# Reading a nanobody interface on an IS605 OrfB transposase, one change at a time

Target, a transposase of the IS605 OrfB family from Clostridia (possibly one domain of it): MQTVTLRVKLLKPNKGKLEKMSRMLESYRQACAWFLEQAEILNTTSRTRLNRETYQRARDLFDLNRGTLQCAMLKVLSAKRSSLSQSAGAKRPAHLSLRKQFR

Starting binder, a 117-residue nanobody: QVQLVESGGGLVQPGGSLRLSCAASRSLSDFALVGWYRQAPGKERESVASHYRGGPITYADSVKGRFTISRDNAKNTVYLQMNSLKPEDTAVYYCTTRDEDTLERSWGQGTQVTVSS

Folding the sequences together gives this model.
């Protein structure tokens, strides 16, 4: 009796697409760190204020589309608000994790 | 945990130069951000220069053209070259990092820079 094994071919992006994806992920991580820094400098969790004060500079600094920059901004503000709530409750601050986003 | 040790501060006359160093206990590639903050007496701590991993370098407007951040990955060391120093640059200078994965901030102990005649 012979066992027939059906192998599914895994399609991998070519080298050029992998490099572009890696640069976009790196740029997104840079933008998250940068927005977090701006939110701390401004001492704000307000999306309206952070967007008003930083969005154009973010467009100049990072090669990311508008939607991706907005996602980075919102992720950072959500993490900052969660950290402040935990600190007020005398608990360990929440940490923003870039790796969890891309897993 | 990361340890950050600053050095190179001191007393300098206006127009002079100093180079600050910050030795990190881990590879600089572990950080999303390395940078410098400063705190003058009676003022809040303020950002001076930031170097985002693989990304831009940003400076406070008050130091642009005079200060330069750089890094030596082989030595796990971040530098701040400070030229054309002014009395207003007098402060304790702190090295700072954010972890690449958690963005957790770490601070050094600080090094005093005094610009005075």
């Amino acid at each position: 009796m012979q066992t027939v094994t059906l192998r599914v071919k895994l399609l991998k992006p070519n080298k050029g697409k992998l490099e572009k994806m890696s640069r976009m992920l790196e740029s997104y991580r840079q933008a998250c760190a940068w927005f977090l820094e701006q939110a701390e400098i401004l001492n704000t969790t307000s999306r309206t204020r952070l967007n008003r004060e930083t969005y154009q500079r973010a467009r100049d600094l990072f090669d990311l589309n508008r939607g991706t920059l907005q996602c980075a901004m919102l992720k950072v503000l959500s993490a900052k608000r969660s950290s402040l709530s935990q600190s007020a409750g005398a608990k360990r601050p929440a940490h923003l994790s870039l790796r969890k986003q891309f897993r | 945990q990361v340890q950050l040790v600053e050095s190179g501060g001191g007393l300098v006359q206006p127009g002079g130069s100093l180079r600050l160093s910050c030795a990190a206990s881990r590879s600089l590639s572990d950080f999303a951000l390395v940078g410098w903050y400063r705190q003058a007496p009676g003022k809040e701590r303020e950002s001076v220069a930031s170097h985002y991993r693989g990304g831009p370098i940003t400076y406070a407007d008050s130091v642009k053209g005079r200060f330069t951040i750089s890094r030596d990955n082989a030595k796990n060391t971040v530098y701040l070259q400070m030229n054309s120093l002014k009395p207003e640059d007098t402060a304790v200078y702190y090295c700072t990092t954010r972890d690449e994965d958690t963005l957790e901030r770490s601070w050094g102990q600080g090094t005093q820079v005094t610009v005075s005649s």

## The site and the starting contacts

Everything below, structures and outcomes alike, was computed; nobody has tested any of it at the bench. Residues are numbered sequentially along each chain shown, so the binder numbers won't match standard antibody schemes.

The site is mostly helical surface. Its middle is a mix of greasy residues (target A33, W34, L36) and acids (target E37, E40), with target E26, R29 and Q30 towards one side and target L61 and F62 nearby.

In the starting model, binder Y52 in CDR2 sat on target A33 and W34, while the backbones of binder R53 and G54 hydrogen-bonded to target Q30. Binder P56 rested on target L61 and F62. From CDR3, binder R98 and R105 formed salt bridges with target E37 and E40, E100 formed one with target R29, and L103 filled a greasy patch that included target A33 and L36. Binder L33 in CDR1 lay against target E37, which also took a hydrogen bond with framework Y37. The rest of CDR3 ran along target H95 to R99.

## CDR2 and CDR3 across the helical face

The first mutant carried G54R in CDR2 and T102Y in CDR3. Put simply, the pair was predicted to make this binder stick to the target less tightly, so the parent stayed as it was. Binder G54 had offered a backbone hydrogen bond to target Q30; R54 lay against target E26 instead. Binder T102 had touched target H95 and shared a backbone-to-backbone hydrogen bond with target L96. Y102 covered target H95, L96 and S97, but without that bond. The lost hydrogen bonds may have cost more than the added bulk returned, though the pair can't say which change mattered.

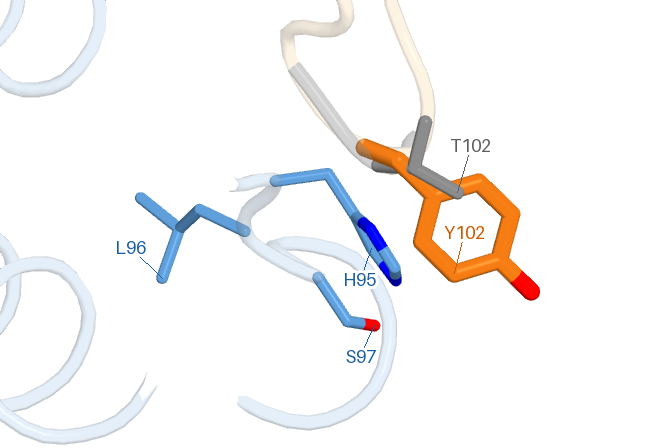
Close-up of T102Y near target H95, L96 and S97, with the old side chain in gray, the new one in orange and the target's residues in blue. Only one of the repeated predictions is pictured each time, with dashes for its possible hydrogen bonds; only those that persist from model to model count as bonds in the text.

Next came E100L, a single change in CDR3. There was reason to expect that it made binding to the target weaker, and the parent was kept. Binder E100 had formed a salt bridge with target R29, whereas L100 only grazed that residue. The backbone hydrogen bond from binder G54 to target Q30 disappeared too. A likely reason is charge: leucine has nothing to offer an arginine in place of the glutamate's negative group.

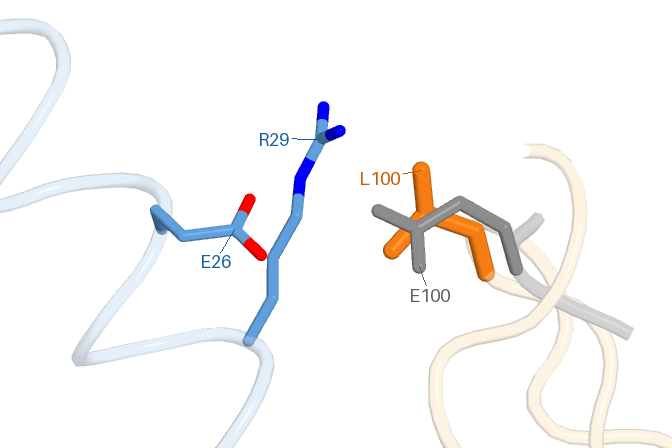
Close-up of E100L with target E26 and R29.

The next mutant combined R98A and R105S, both in CDR3. Here's my read on the pair: probably a loss in affinity, and a large one by the model's reckoning. The parent carried on. Both arginines had made salt bridges with target E37 and E40, and R98 had also rested on target L36. The mutant gave no placement reliable enough to read contacts from. Removing two positive charges facing two acids is a plausible cause, but the changes weren't separated.

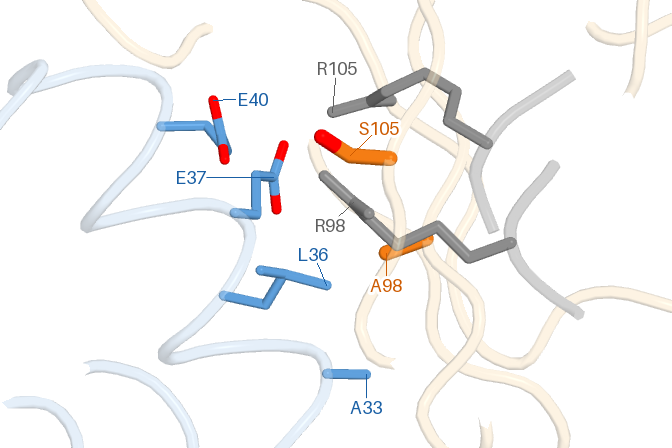
Close-up of R98A and R105S with target A33, L36, E37 and E40.

Y52K in CDR2 and T102S in CDR3 were then made together. Put simply, the model had this binder sticking to the target far less tightly, and the parent was unchanged. Binder Y52 had covered target A33 and W34, and T102 had its contacts with target H95 and L96. Again, no trustworthy arrangement came out, so the new contacts are unknown. I'd suspect the loss of an aromatic ring over a greasy patch, but S102 can't be ruled out as a contributor.

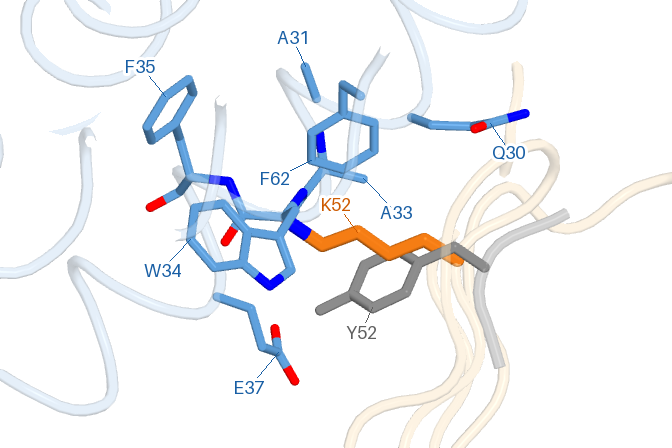
Close-up of Y52K, laid onto the earlier design's pose, with target Q30, A31, A33, W34, F35, E37 and F62.

The following mutant joined R98T to L103E, both in CDR3. There was reason to expect much weaker binding to the target, so the parent held its place. Binder R98 had paired with target E37 and E40, while L103 had been buried against target A33, L36, L96 and L98. The model couldn't settle on how this version would sit. Putting a charged glutamate where leucine met nonpolar residues looks unfavorable, though the loss of R98 is tangled up in the same result.

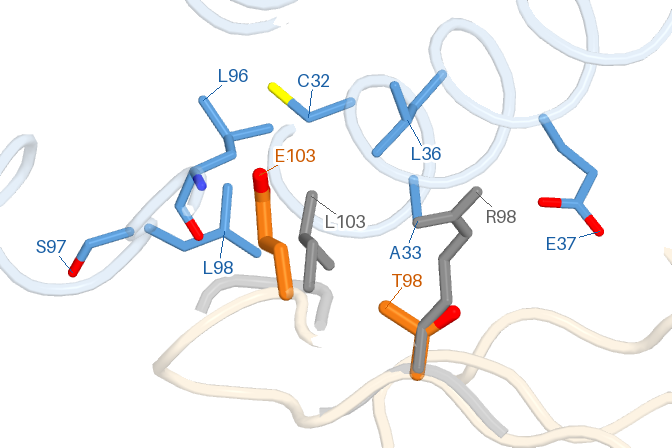
Close-up of R98T and L103E, laid onto the earlier design's pose, with target C32, A33, L36, E37, L96, S97 and L98.

## CDR2 from W34 to F62

P56L changed one CDR2 residue. Here's my read on it: probably a gain in affinity, as predicted, and the mutant became the new parent. Binder P56 had rested on target L61 and F62, and L56 touched the same two residues. Meanwhile, the backbone hydrogen bonds from binder R53 and G54 to target Q30 were lost, as was the contact between binder L103 and target L98. Leucine does suit a greasy spot, but so did proline, and the listed contacts don't explain the improvement.

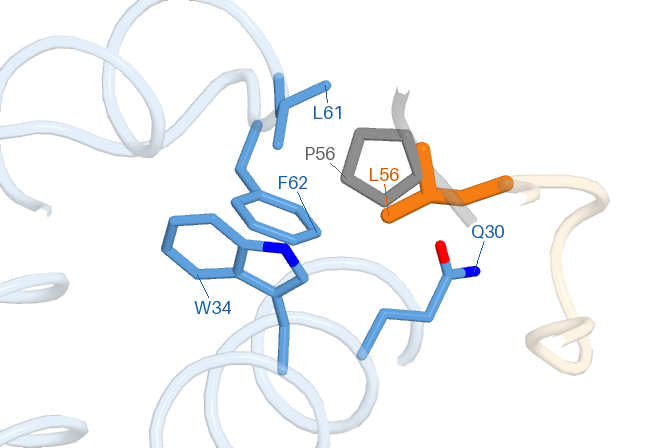
Close-up of P56L with target Q30, W34, L61 and F62.

Two positions back, the next change was G54Y. Put simply, it was predicted to make this binder stick to the target more tightly, and this mutant became the parent. Binder G54 had by now only a marginal contact with target E26 and Q30. Y54 lay across target E26, R29 and Q30, and its backbone hydrogen-bonded to target Q30, as did the backbones of binder G55 and L56. Binder Y52 also reached target Q30, while L56 let go of target L61. The large aromatic side chain probably helped by covering surface that glycine left open.

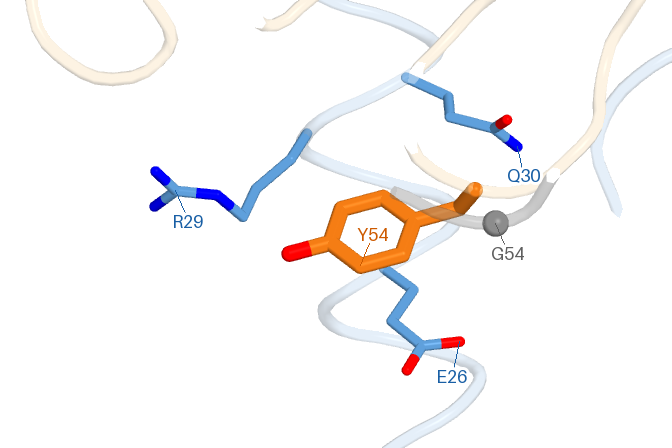
Close-up of G54Y with target E26, R29 and Q30.

Y52M tested the neighboring CDR2 tyrosine on its own. There was reason to expect that it made binding to the target much weaker, so the parent remained. Binder Y52 had touched target Q30, A33 and W34; M52 kept only the last two. The whole binder shifted in the model. Binder Y54 gained a hydrogen bond to target E26 but lost its contact with target R29, and the backbone bonds from Y54 and G55 to target Q30 went as well. Methionine is greasy too, so the aromatic ring itself seems to matter here.

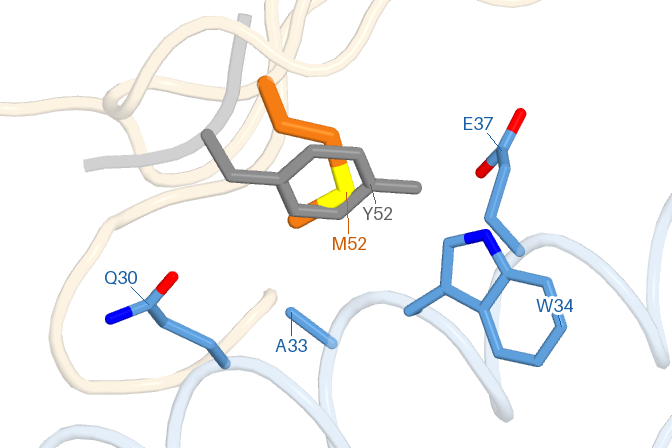
Close-up of Y52M with target Q30, A33, W34 and E37.

## CDR1 and CDR3 around E37

L33H in CDR1 was paired with R98D in CDR3. Here's my read on the two together: probably a loss in affinity, with a large predicted drop. The parent was retained. Binder L33 had sat against target E37, and H33 only brushed it and target A33. Binder R98 had bridged target E37 and E40; D98 just skimmed target L36. The pose moved, and binder R105 lost its salt bridge with target E40. Placing a negative charge near two acids is the likeliest problem, but H33 may have added to it.

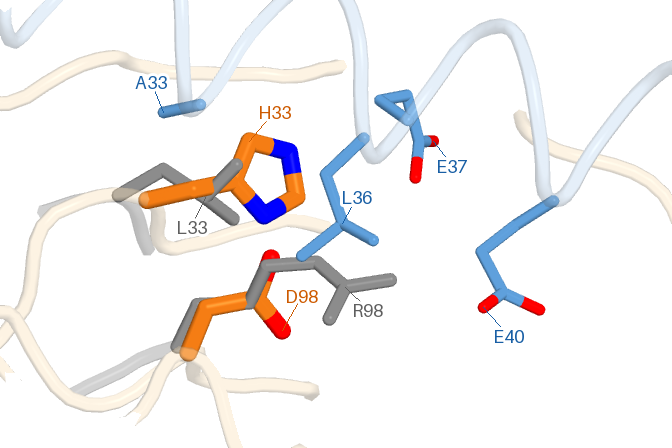
Close-up of L33H and R98D with target A33, L36, E37 and E40.

L33I then changed the CDR1 position alone. Put simply, the prediction had this binder sticking to the target just as before, and the parent was not replaced. Binder L33 had rested on target E37; I33 did the same and also touched target A33. Leucine and isoleucine are similar in size and equally nonpolar, which fits the flat result.

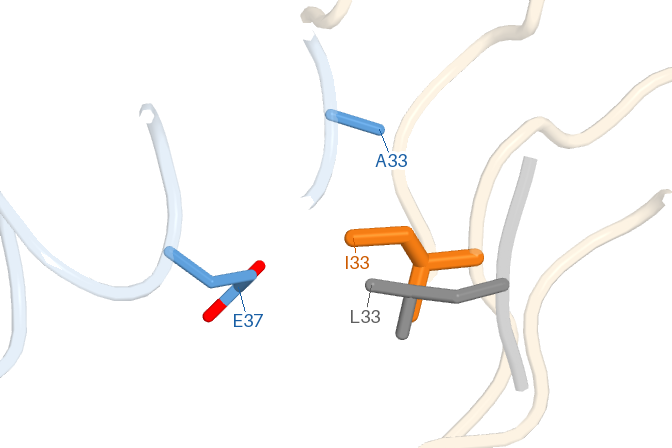
Close-up of L33I with target A33 and E37.

## The CDR2 turn beside Q30

G55M put a long side chain into the CDR2 turn. There was reason to expect that it made binding to the target weaker, so the parent stood. Binder G55 had given a backbone hydrogen bond to target Q30, while M55 had only a glancing contact there. The backbone bonds from binder Y54 and L56 to the same residue vanished too, and Y54 came away from target R29, although L56 regained target L61. Perhaps the bulkier side chain disturbed the close approach of the backbone.

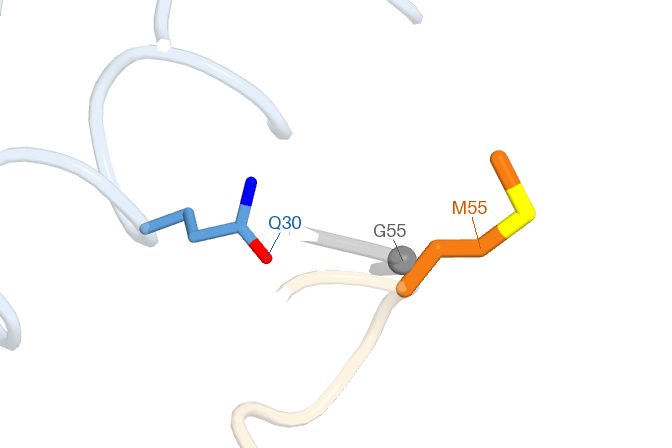
Close-up of G55M with target Q30.

Y54K followed at the adjacent position. Here's my read on it: probably a loss in affinity, on the model's evidence, and the parent was kept. Binder Y54 had covered target E26, R29 and Q30 and made a backbone bond to Q30. K54 still touched E26 and Q30, but the pose shifted and all three CDR2 backbone bonds to Q30 were gone. Binder R53 picked up a salt bridge with target E26, while binder E100 came close to that same acid. A positive charge near E26 sounds helpful, yet it apparently didn't make up for the missing aromatic surface.

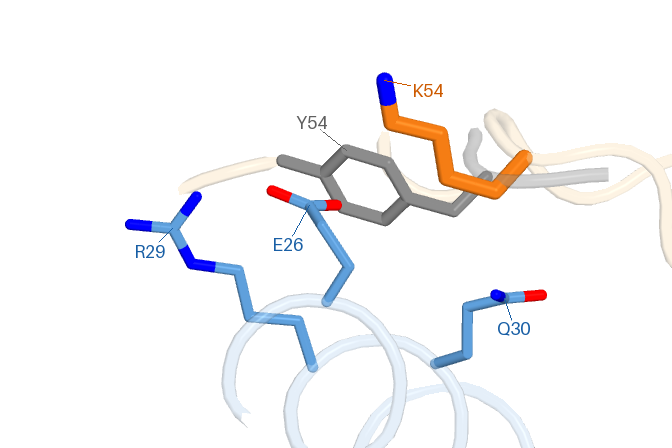
Close-up of Y54K with target E26, R29 and Q30.

## CDR3 over the acids and the greasy patch

R105K swapped one positive CDR3 residue for another. Put simply, it was predicted to make this binder stick to the target about as tightly as before, with no change of parent. Binder R105 had bridged target E37 and E40; K105 kept only the bridge to E37, and binder R98 lost some contact with that residue. The retained positive charge probably accounts for the small effect.

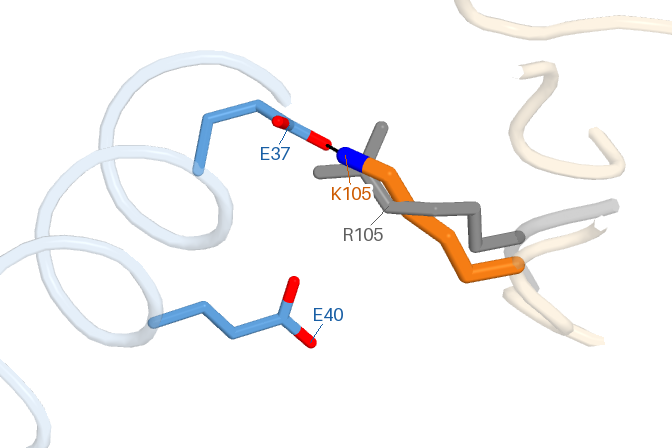
Close-up of R105K with target E37 and E40.

The next mutant brought together R98M and L103W, both in CDR3. There was reason to expect that the pair made binding to the target stronger, and it became the new parent. Binder R98 had held salt bridges with target E37 and E40; M98 gave those up and lay on target A33 and L36. Binder L103 had touched target A33 and L36, whereas W103 reached target C32, L36, K75, V76 and A79. Binder S50 and Y52 also gained hydrogen bonds to target E37. Wider nonpolar contact may have outweighed the lost charge pairs, but the two changes can't be credited separately.

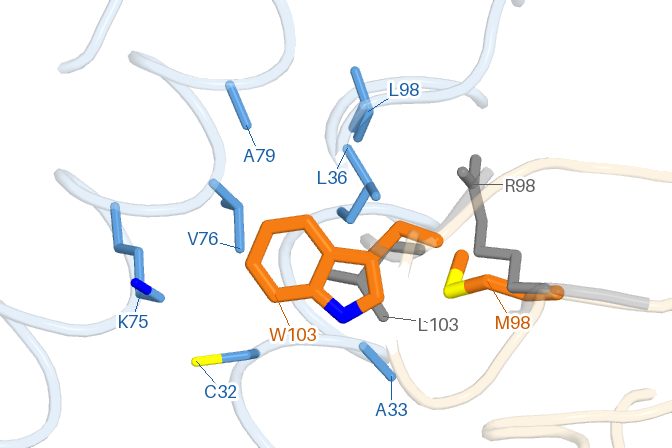
Close-up of R98M and L103W with target C32, A33, L36, K75, V76, A79 and L98.

## CDR2 against E26, Q30 and E37

Y54D returned to CDR2. Here's my read on it: probably a loss in affinity, if the model is right, so the parent stayed put. Binder Y54 had been in contact with target E26 and Q30, with a backbone bond to Q30. D54 touched only Q30, and the backbone bonds from positions 54, 55 and 56 were lost. Binder R53 gained a salt bridge with target E26 but also came close to the like-charged target R29. The small, acidic side chain probably couldn't replace tyrosine's broad surface.

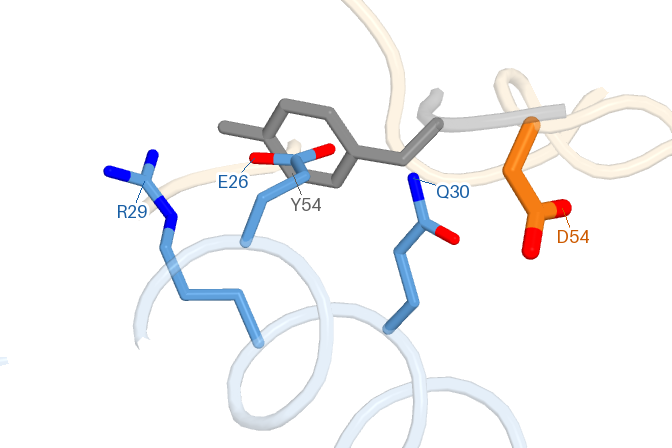
Close-up of Y54D with target E26, R29 and Q30.

Y54T tried a small polar residue in the same place. Put simply, the model expected this binder to stick to the target less tightly, and the parent was preserved. T54 still met target E26 and Q30, and its side chain made a hydrogen bond to Q30. However, the backbone bonds from positions 54, 55 and 56 were gone, as was the hydrogen bond between binder Y37 and target E37. One new polar contact evidently didn't offset the smaller surface and those losses.

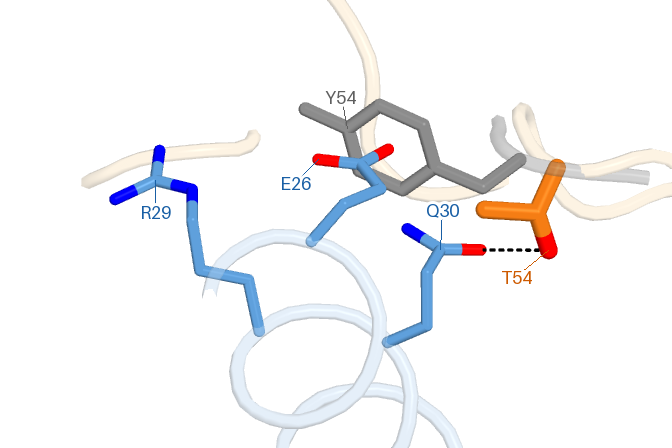
Close-up of Y54T with target E26, R29 and Q30.

Y52H and G55S were made together, both in CDR2. There was reason to expect that they made binding to the target weaker, and the parent continued. Binder Y52 had covered target Q30, A33 and W34 and hydrogen-bonded to target E37. H52 kept W34 and the E37 bond but lost the rest. S55 had no lasting contact where G55 had given a backbone bond to Q30, and the pose shifted. Histidine's smaller, more polar ring may have suited the greasy part poorly, though S55 shares the blame.

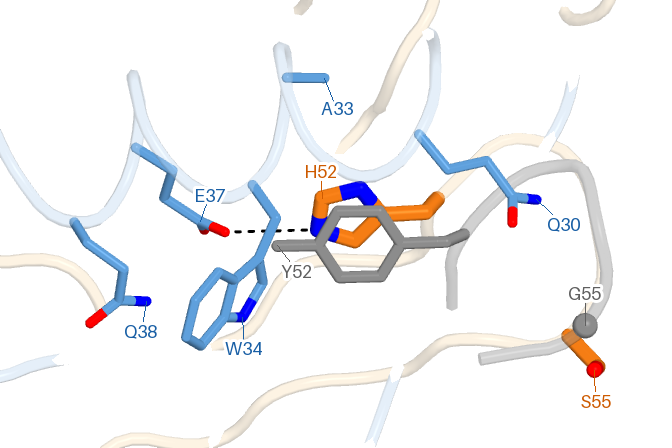
Close-up of Y52H and G55S with target Q30, A33, W34, E37 and Q38.

S50M and L56F, another CDR2 pair, came next. Here's my read on them: probably a loss in affinity, and a large one in the prediction, so the parent was left alone. Binder S50 had hydrogen-bonded to target E37, and M50 merely grazed it; binder Y52 lost its own bond to E37 as well. F56 kept its backbone bond to target Q30 and its contact with W34 and F62, and added L61. Putting a nonpolar side chain beside an acid is the more obvious fault, but the pair doesn't prove it.

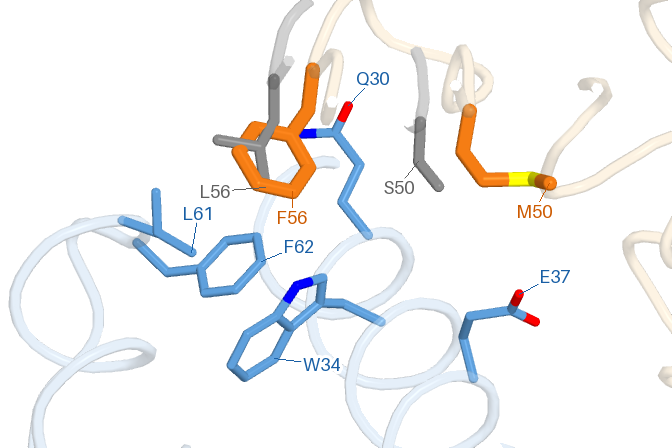
Close-up of S50M and L56F with target Q30, W34, E37, L61 and F62.

## The overall best design

The best of the series was the R98M and L103W mutant, which also carried P56L and G54Y from earlier. It was predicted to be far better than the starting binder, with a confidently modelled interface.

Final binder: QVQLVESGGGLVQPGGSLRLSCAASRSLSDFALVGWYRQAPGKERESVASHYRYGLITYADSVKGRFTISRDNAKNTVYLQMNSLKPEDTAVYYCTTMDEDTWERSWGQGTQVTVSS

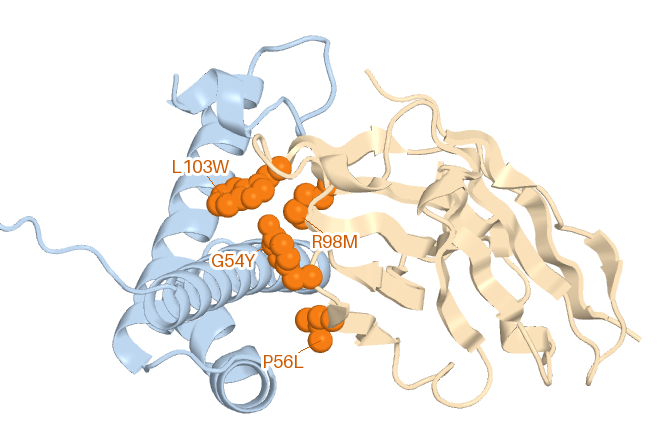
The whole final complex, with the target in pale blue, the binder in pale orange and the side chains that differ from the start shown as orange spheres.

## What this target wants from a binder

The predictions favor a broad aromatic pair in CDR2. Tyrosine at binder 52 covered target Q30, A33 and W34, and methionine alone was much worse there; lysine and histidine also lost, but in pairs. Tyrosine at binder 54 beat glycine, and lysine, aspartate and threonine each fell short of it. Binder 55 is best left as glycine, since methionine alone was worse and serine failed in a pair. Leucine at binder 56 beat proline, for reasons the contacts don't show, while phenylalanine remains unresolved because it arrived with S50M. Small, polar serine at binder 50 looks worth keeping beside target E37, with the same caveat.

In CDR3, the predictions favor nonpolar side chains over target A33, L36 and V76: methionine at binder 98 and tryptophan at binder 103, supported only as a pair. The arginine originally at 98 was therefore replaceable, but alanine, threonine and aspartate all did badly there in paired changes. Binder 105 should stay positive to face target E37 and E40; arginine and lysine were about equal. Binder 100 should stay acidic for target R29. In CDR1, binder 33 accepts leucine or isoleucine.

The things to avoid are negative charge near target E37 and E40, charged residues in the greasy patch, and bulk in the CDR2 turn that costs backbone hydrogen bonds to target Q30. Binder 102 stays an open question, as it was never changed alone.